The target is the response regulator receiver domain protein from Corynebacterium durum.

Target sequence: MKNNVVIVDDHEIVLIGISALINSSNTCTMVGAYHTVQEVAEHVNDHTKPPIDVVLLDLRLSDNSCPHDNINYLHELDLTVLIFSACESPYLTRQALTAGVDGIVEKSTSSENIIQAINAACSNPHNPVTSWLATNCVPLSPRQREVLELYALGEPAKRVASLTGLSVETVNDYLSRIRTKYAQAGRPTFSKVDLVLRALEDGLIPGPRDVRVRTLR

Starting minibinder sequence: SISIFEFLELLEEMQKNGGITSEENAEKMKEFHRENPKIFSEFFYEFLYELDPEEAKKFADMIKSN

Backbone model:
Amino acid sequence: MKNNVVIVDDHEIVLIGISALINSSNTCTMVGAYHTVQEVAEHVNDHTKPPIDVVLLDLRLSDNSCPHDNINYLHELDLTVLIFSACESPYLTRQALTAGVDGIVEKSTSSENIIQAINAACSNPHNPVTSWLATNCVPLSPRQREVLELYALGEPAKRVASLTGLSVETVNDYLSRIRTKYAQAGRPTFSKVDLVLRALEDGLIPGPRDVRVRTLR
Amino acid sequence: SISIFEFLELLEEMQKNGGITSEENAEKMKEFHRENPKIFSEFFYEFLYELDPEEAKKFADMIKSN
Repeated sequence: MKNNVVIVDDHEIVLIGISALINSSNTCTMVGAYHTVQEVAEHVNDHTKPPIDVVLLDLRLSDNSCPHDNINYLHELDLTVLIFSACESPYLTRQALTAGVDGIVEKSTSSENIIQAINAACSNPHNPVTSWLATNCVPLSPRQREVLELYALGEPAKRVASLTGLSVETVNDYLSRIRTKYAQAGRPTFSKVDLVLRALEDGLIPGPRDVRVRTLR
Repeated sequence: SISIFEFLELLEEMQKNGGITSEENAEKMKEFHRENPKIFSEFFYEFLYELDPEEAKKFADMIKSN
């Protein structure tokens, strides 16, 4: 009995290459290779097509759709979703994890480990957000994160204060505590540029190639 | 050894440059072939041969020549 896999990626060599990997296995078969999540919905609604056990979702699609919305859409279709993760976009990876994605696979891992991860997600889906945060991030309170995100996006402290409903003095106190937390983690911040780099590394703000996720209400 | 995503990136570079670009990259491709012989042979048929049969032959010769 094989797991039915679908991939969503706008890069043709990845669609072909991952399909070859999946179909070479004894446990998985590729039943669809698509460019958009809308094509996955068409597959689900087409009663002549096989059921889908897992969707492999790329974080960057050429339609500029964001991973948060894509994962939610696929979950509304009652589908299990895996993403492939690389260090190149901590922001998109974080967005996918906070959206509740059912698993994550490192792009640098072996072909055998990719197949094992697919089979594991089909039987026991797991969102690794907590372990990912512990491994990849400094633990900030929700308010500390909000202040850092705005400040690292380029807002001066006075504007951050206005946006958050805090005083400028309180914003500066938050920034001081944030710098202390980074220093205690061995990642000191001597300048605003350092804080921007830490925010990028921890996926708190979009990098140059990332699709910005709209701020939740 | 290299992952399938690194392998696919190297193939894309070869396509753009008209062939393999370094001895290091050739060795990475040979290593991927050794570790993934079934995937490699199926991928070779479906991707490389349909893309450009002459480049596919050059690539196959390069991988075999050790």

All structures and shifts in binding described here are computed, not measured.

## Candidate 1

What is the predicted binding consequence of combining p.Phe5Glu, p.Glu12Lys and p.Ile39Lys in the binder?

Result: Greatly reduced binding is predicted, and no reliable complex forms. In the starting design, Phe5 rests against target Ile18, Phe84 and Lys107, Ile39 meets target Leu21, and Glu12 grazes target His11 and Ile13. Putting charges on two hydrophobic contacts is plausibly costly, but the three effects cannot be separated here. The start remains the working design.

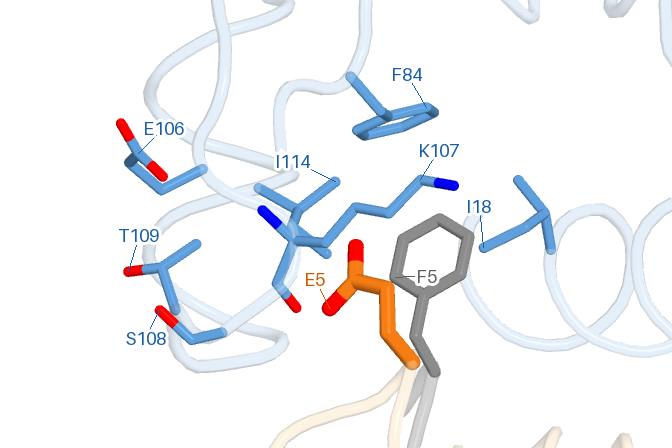
Change p.Phe5Glu, overlaid on the earlier pose near target Ile18, Phe84 and Lys107, with the old side chain gray, the new one orange and target residues blue. Dashes in these pictures mark polar contacts in a single prediction; the text follows the consensus of the predictions, so the two can differ.

## Candidate 2

Could p.Glu12Lys alone give the binder a tighter predicted hold?

Result: No, the modelled hold is far looser. Binder Glu12 only brushes target His11 and Ile13, yet with lysine the binder finds no convincing placement. The charge reversal may be responsible, though such light contacts do not explain so large a loss.

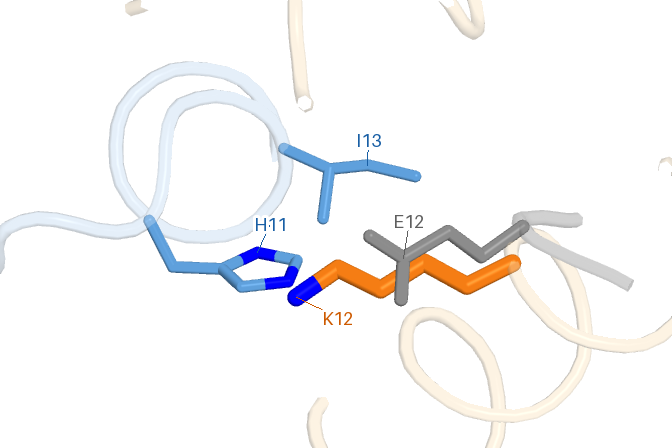
Change p.Glu12Lys, overlaid on the earlier pose beside target His11 and Ile13.

## Candidate 3

Claim: p.Phe32Thr with p.Glu42Leu makes a better predicted binder than the working design. Agree or disagree?

Result: Disagree; it is expected to bind much worse. Binder Phe32 and Glu42 scarcely reach target Ser111 and Ser24, respectively, but the variant has no dependable docking position. Losing a large aromatic group from the second helix might disturb the binder's own fold, although neither change is tested alone.

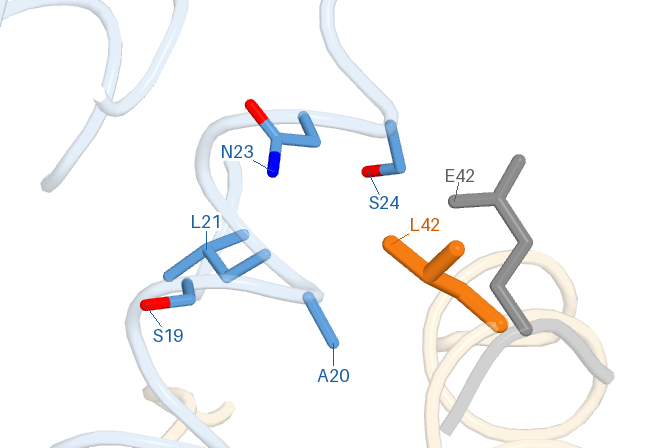
Change p.Glu42Leu, overlaid on the earlier pose near target Ala20, Asn23 and Ser24.

## Candidate 4

Should I prioritize p.Ile4Phe with p.Phe43Glu when choosing which binders to make?

Result: Yes, prioritize it; predicted binding rises. In the binder's first helix, Phe4 keeps isoleucine's contacts with target Ile18 and Leu21 and extends to Phe84 and Ile114. Neighbouring Phe5 trades target Ile18 for Ser85, Ala86 and Val105.

In the third helix, Glu43 gives up phenylalanine's packing on target Ile16 and Ala20 and merely skims Asn23. Binder Lys38 and Phe47 also lose their packing on target Ser24 and Ile13, respectively. Fuller burial around positions 4 and 5 may outweigh these losses, but the credit belongs to the pair of changes. This becomes the working design.

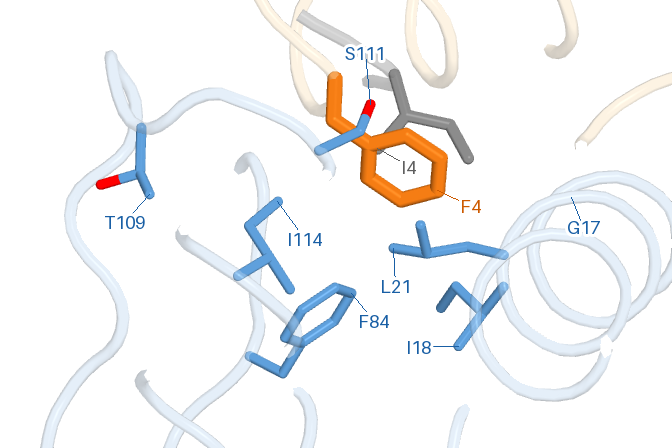
Change p.Ile4Phe among target Ile18, Leu21, Phe84 and Ile114.

## Candidate 5

True or false: p.Phe4Tyr weakens predicted binding to the target.

Result: True, computed binding becomes far weaker, with no trustworthy bound arrangement. Binder Phe4 sits among target Ile18, Leu21, Phe84 and Ile114. Tyrosine adds only a hydroxyl, which probably lacks either room or a hydrogen-bond partner in this oily pocket.

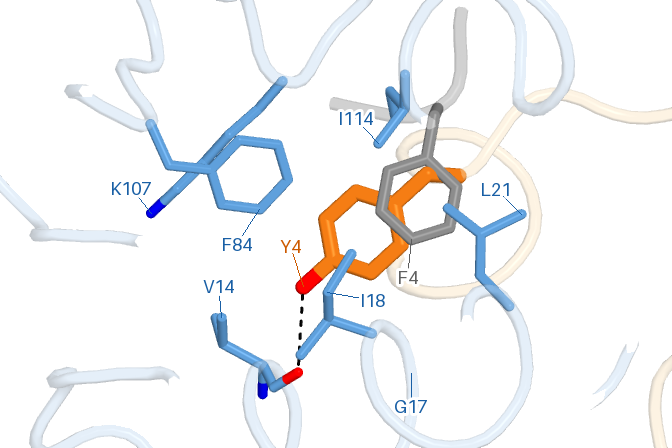
Change p.Phe4Tyr with target Ile18, Leu21, Phe84 and Ile114.

## Candidate 6

How would you summarise the predicted effect of p.Glu12Val on binding?

Result: Sharply reduced binding is expected. In the working design, Glu12 lies against target Val14; with valine, the binder's placement is uncertain. A hydrophobic neighbour might seem to invite valine, but this short, branched residue loses glutamate's reach and charge and suits a helix less well. Any of these could matter.

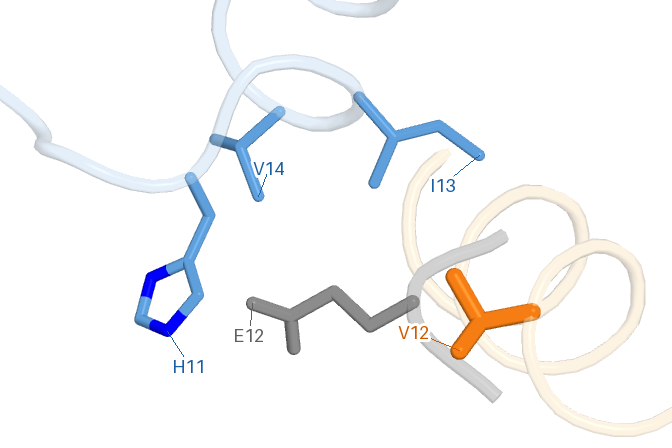
Change p.Glu12Val beside target His11, Ile13 and Val14.

## Candidate 7

Could p.Glu9Leu, p.Glu12Asn and p.Leu51Val together tighten the modelled hold?

Result: No, a much looser hold is predicted, and no credible complex emerges. Beforehand, binder Glu9 just reaches target Ala86, binder Glu12 meets target Val14, and binder Leu51 covers the target's Glu12, Ile13 and Ile16. Valine may be too short to span that patch. The loss also fits the sensitivity of binder position 12, without proving it responsible.

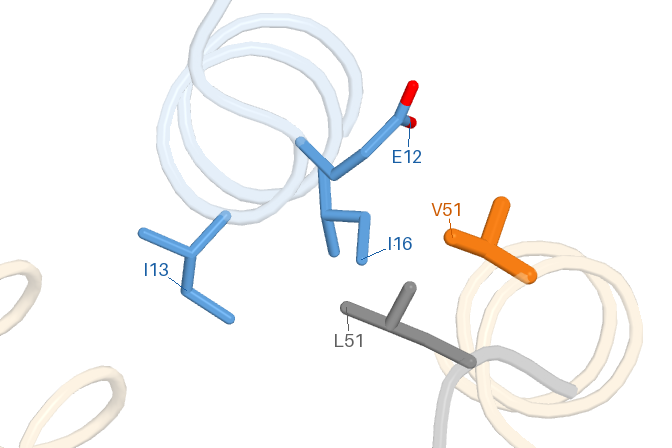
Change p.Leu51Val opposite target Glu12, Ile13 and Ile16.

## Candidate 8

Claim: combining p.Phe4Met, p.Phe5Glu and p.Leu8Phe improves on the working design's predicted binding. Agree or disagree?

Result: Disagree; it is modelled to bind far worse, without a settled position on the target. Three neighbouring contacts are altered at once: binder Phe4 in its hydrophobic pocket, Phe5 against the target loops bearing Phe84 and Lys107, and Leu8 on target Val14, Gly17 and Ile18. A ring at position 8 could crowd the target helix, but that change is not isolated.

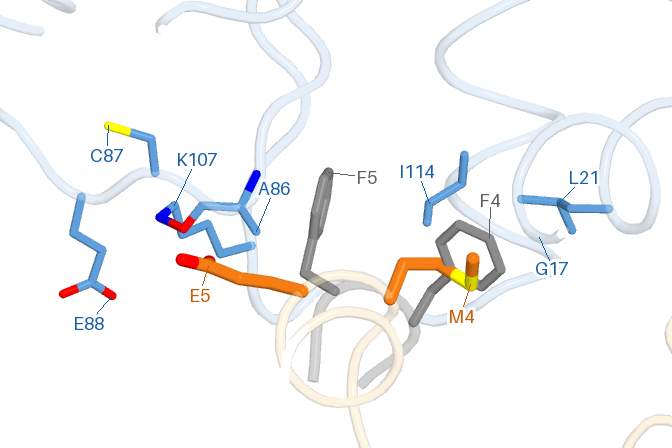
Changes p.Phe4Met and p.Phe5Glu, overlaid on the earlier pose near target Gly17, Leu21, Ala86 and Lys107.

## Candidate 9

Should I prioritize a variant carrying p.Phe4Met, p.Phe5Glu and p.Phe47Asn?

Result: Yes; computed binding rises, and this becomes the working design. Binder Met4 touches target Gly17 in place of the pocket phenylalanine fills. Glu5 keeps only target Lys107 from the old loop contacts and adds a hydrogen bond to the backbone of Ser108. Asn47, like Phe47, rests on target Ile16.

Elsewhere, binder Leu8 gains target Ile13, while binder Glu12 and Gln15 lose their packing and Asn36 loses its hydrogen bond to target Ser111. This sparser interface does not explain the gain. Candidate 8 shares the changes at positions 4 and 5, so the contrast points to keeping Leu8, introducing Asn47, or both.

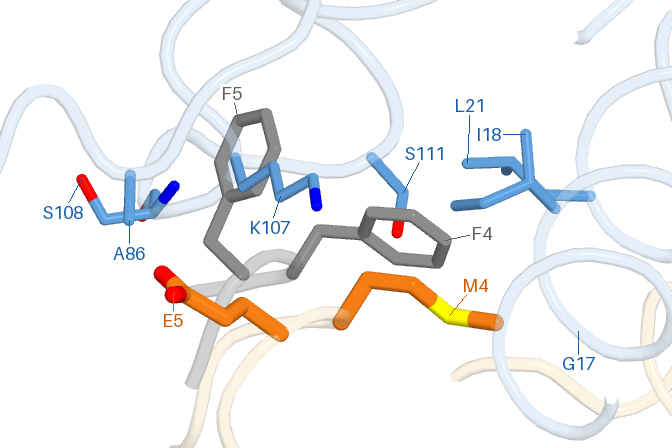
Changes p.Phe5Glu and p.Phe4Met with target Gly17, Lys107 and Ser108.

## Candidate 10

True or false: p.Met4Phe makes the working design a weaker predicted binder.

Result: True, it is expected to be weaker. Binder Phe4 keeps target Gly17 and adds Ile18, Leu21, Phe84 and Ile114. Binder Glu12 and Gln15 regain target Val14 and Ile13, respectively, while Leu8 leaves Ile13. The contacts alone would suggest the opposite outcome, a reminder that touching more of the target need not help. Met4 stays.

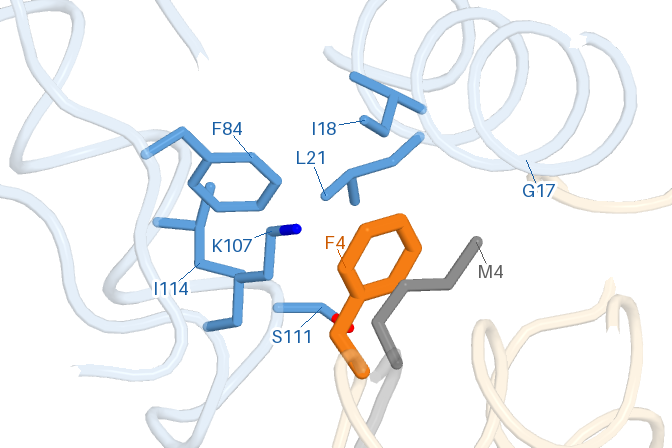
Change p.Met4Phe among target Gly17, Ile18, Leu21, Phe84 and Ile114.

## Candidate 11

What does p.Glu5Phe do to predicted binding?

Result: Enhanced binding is predicted. Binder position 5 gives up its hydrogen bond to target Ser108, keeps Lys107, and spreads across Phe84, Ser85, Ala86, Val105 and Glu106. Binder Ser3 gains a hydrogen bond to the backbone of target Lys107, and Met4 now reaches target Ile18 and Ile114.

The ring probably buries more surface than glutamate and helps seat the start of the helix. This also suggests that candidate 9 improves in spite of Glu5. The variant becomes the working design.

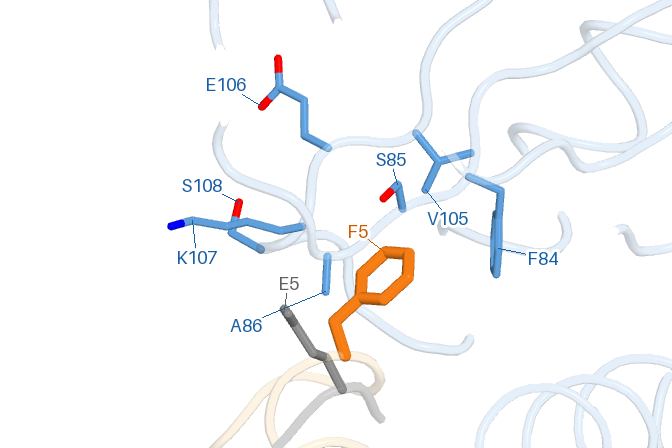
Change p.Glu5Phe with target Phe84, Ser85, Ala86, Val105 and Lys107.

## Candidate 12

With Phe5 in place, could p.Met4Phe give a tighter predicted hold?

Result: No, the modelled hold stays similar. Both side chains contact target Gly17, Ile18, Leu21 and Ile114, and phenylalanine adds Phe84. Binder Leu8 picks up target Gly17, and binder Glu12 picks up target Val14. The same change is unfavorable beside Glu5, so the preference at position 4 appears to depend on its neighbour. The working design keeps Met4.

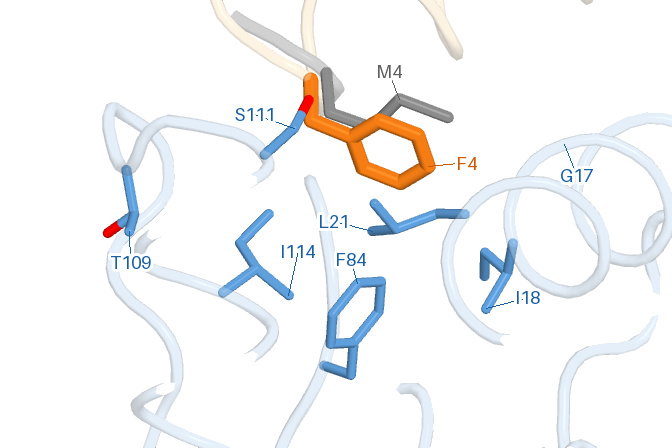
Change p.Met4Phe near target Ile18, Leu21, Phe84 and Ile114.

## Candidate 13

Claim: the p.Met4Leu variant is a better predicted binder than the working design. Agree or disagree?

Result: Disagree; it is computed to bind worse. Binder Leu4 retains target Ile18, Leu21 and Ile114, exchanges Gly17 for Phe84, and forms a backbone-to-backbone hydrogen bond with Thr109. Binder Leu8 adds target Gly17 and Phe84, and binder Glu12 adds target Val14. These gains do not account for the decline; perhaps flexible methionine fits with less strain than branched leucine.

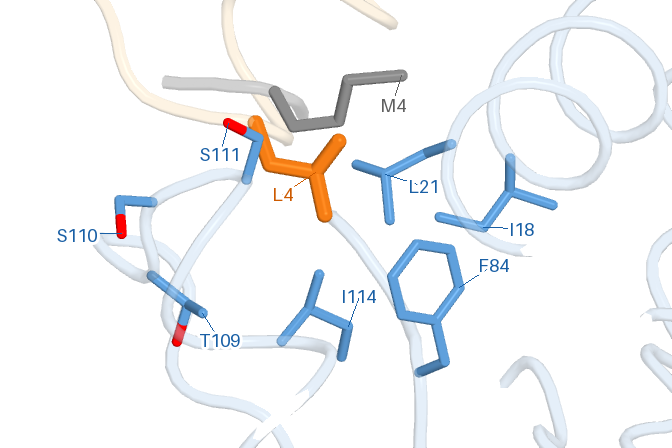
Change p.Met4Leu with target Ile18, Leu21, Phe84, Thr109 and Ile114.

## Candidate 14

Should I give priority to the combination of p.Phe5Met, p.Glu12Gln and p.Leu51Val?

Result: No, deprioritize it; predicted binding falls steeply, leaving no well-defined complex. The changes remove the binder's ring from the target loops, neutralise its charge beside target His11 and Ile13, and shorten its side chain on target Glu12, Ile13 and Ile16. Each looks conservative, but all fall on contact positions, and their shares of the loss are unknown.

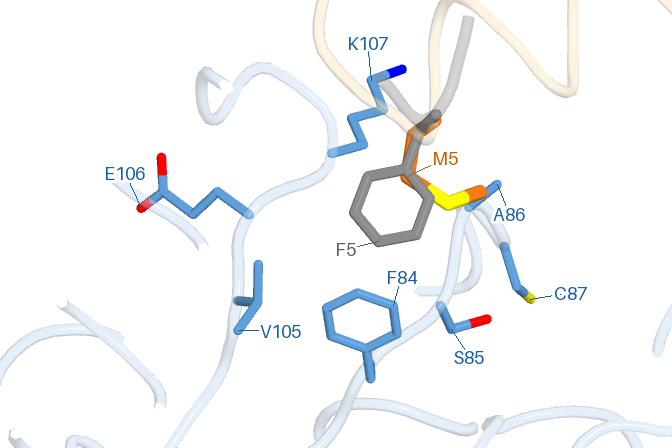
Change p.Phe5Met, overlaid on the earlier pose near target Phe84, Ala86, Val105 and Lys107.

## Candidate 15

True or false: p.Ile39Lys alone weakens modelled binding.

Result: True, binding is predicted to be far weaker, and the binder cannot be placed with confidence. From a binder loop, Ile39 leans on target Ala20 and Leu21. Lysine would bring a charge onto that nonpolar patch, where shedding water is probably expensive. Ile39 stays.

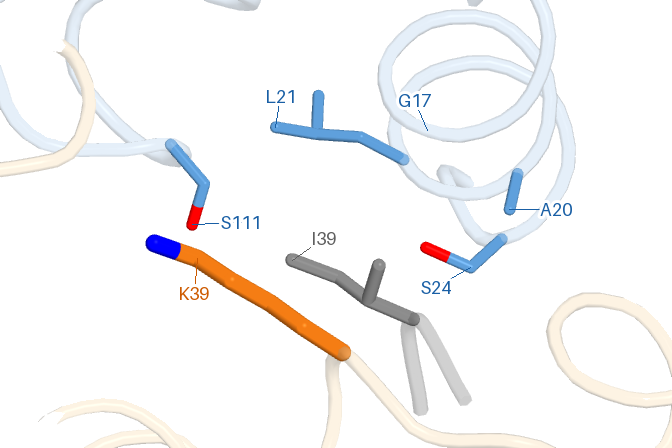
Change p.Ile39Lys beside target Ala20, Leu21 and Ser24.

## Candidate 16

What is the expected binding consequence of p.Asn47Gln?

Result: Predicted binding is essentially unaltered. Either amide at binder position 47 rests against target Ile16, so the extra methylene appears to add little. The working design keeps Asn47.

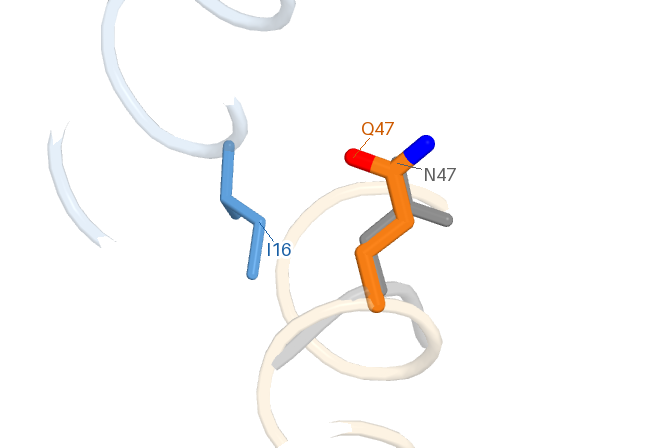
Change p.Asn47Gln next to target Ile16.

## What the predictions favor

The best design overall is candidate 11, with far better predicted binding than the start. Its net changes are p.Ile4Met, p.Phe43Glu and p.Phe47Asn.

Final sequence: SISMFEFLELLEEMQKNGGITSEENAEKMKEFHRENPKIFSEEFYENLYELDPEEAKKFADMIKSN

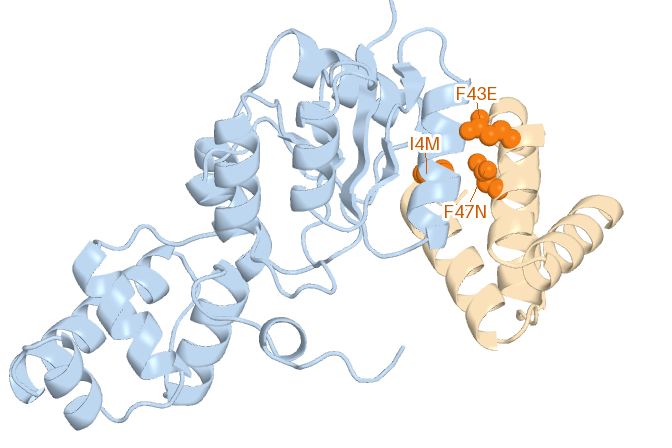
The whole final complex, with the target pale blue, the binder pale orange and side chains that differ from the start as orange spheres.

In this confidently modelled interface, the binder's first helix carries much of the contact. The predictions favor phenylalanine at position 5, against the target loops around Phe84 and Lys107, with binder Ser3 bonding to the backbone nearby. Position 4 needs a nonpolar fit among target Ile18, Leu21 and Ile114: methionine serves, phenylalanine matches it when Phe5 is present, and leucine does less well.

Along the target helix from Glu12 to Leu21, the favored design keeps hydrophobic Leu8, Leu11, Ile39, Phe44 and Leu51, though only Ile39 is tested alone. A polar amide suits binder position 47. The support is indirect: candidate 12 differs from candidate 4 only by Asn47, yet matches the best design. Binder Glu43 is accommodated, but its own contribution is unknown.

The predictions also favor keeping glutamate at binder position 12, since every variant replacing it fares far worse. They argue against tyrosine at position 4, glutamate in place of the ring at position 5, and lysine at position 39.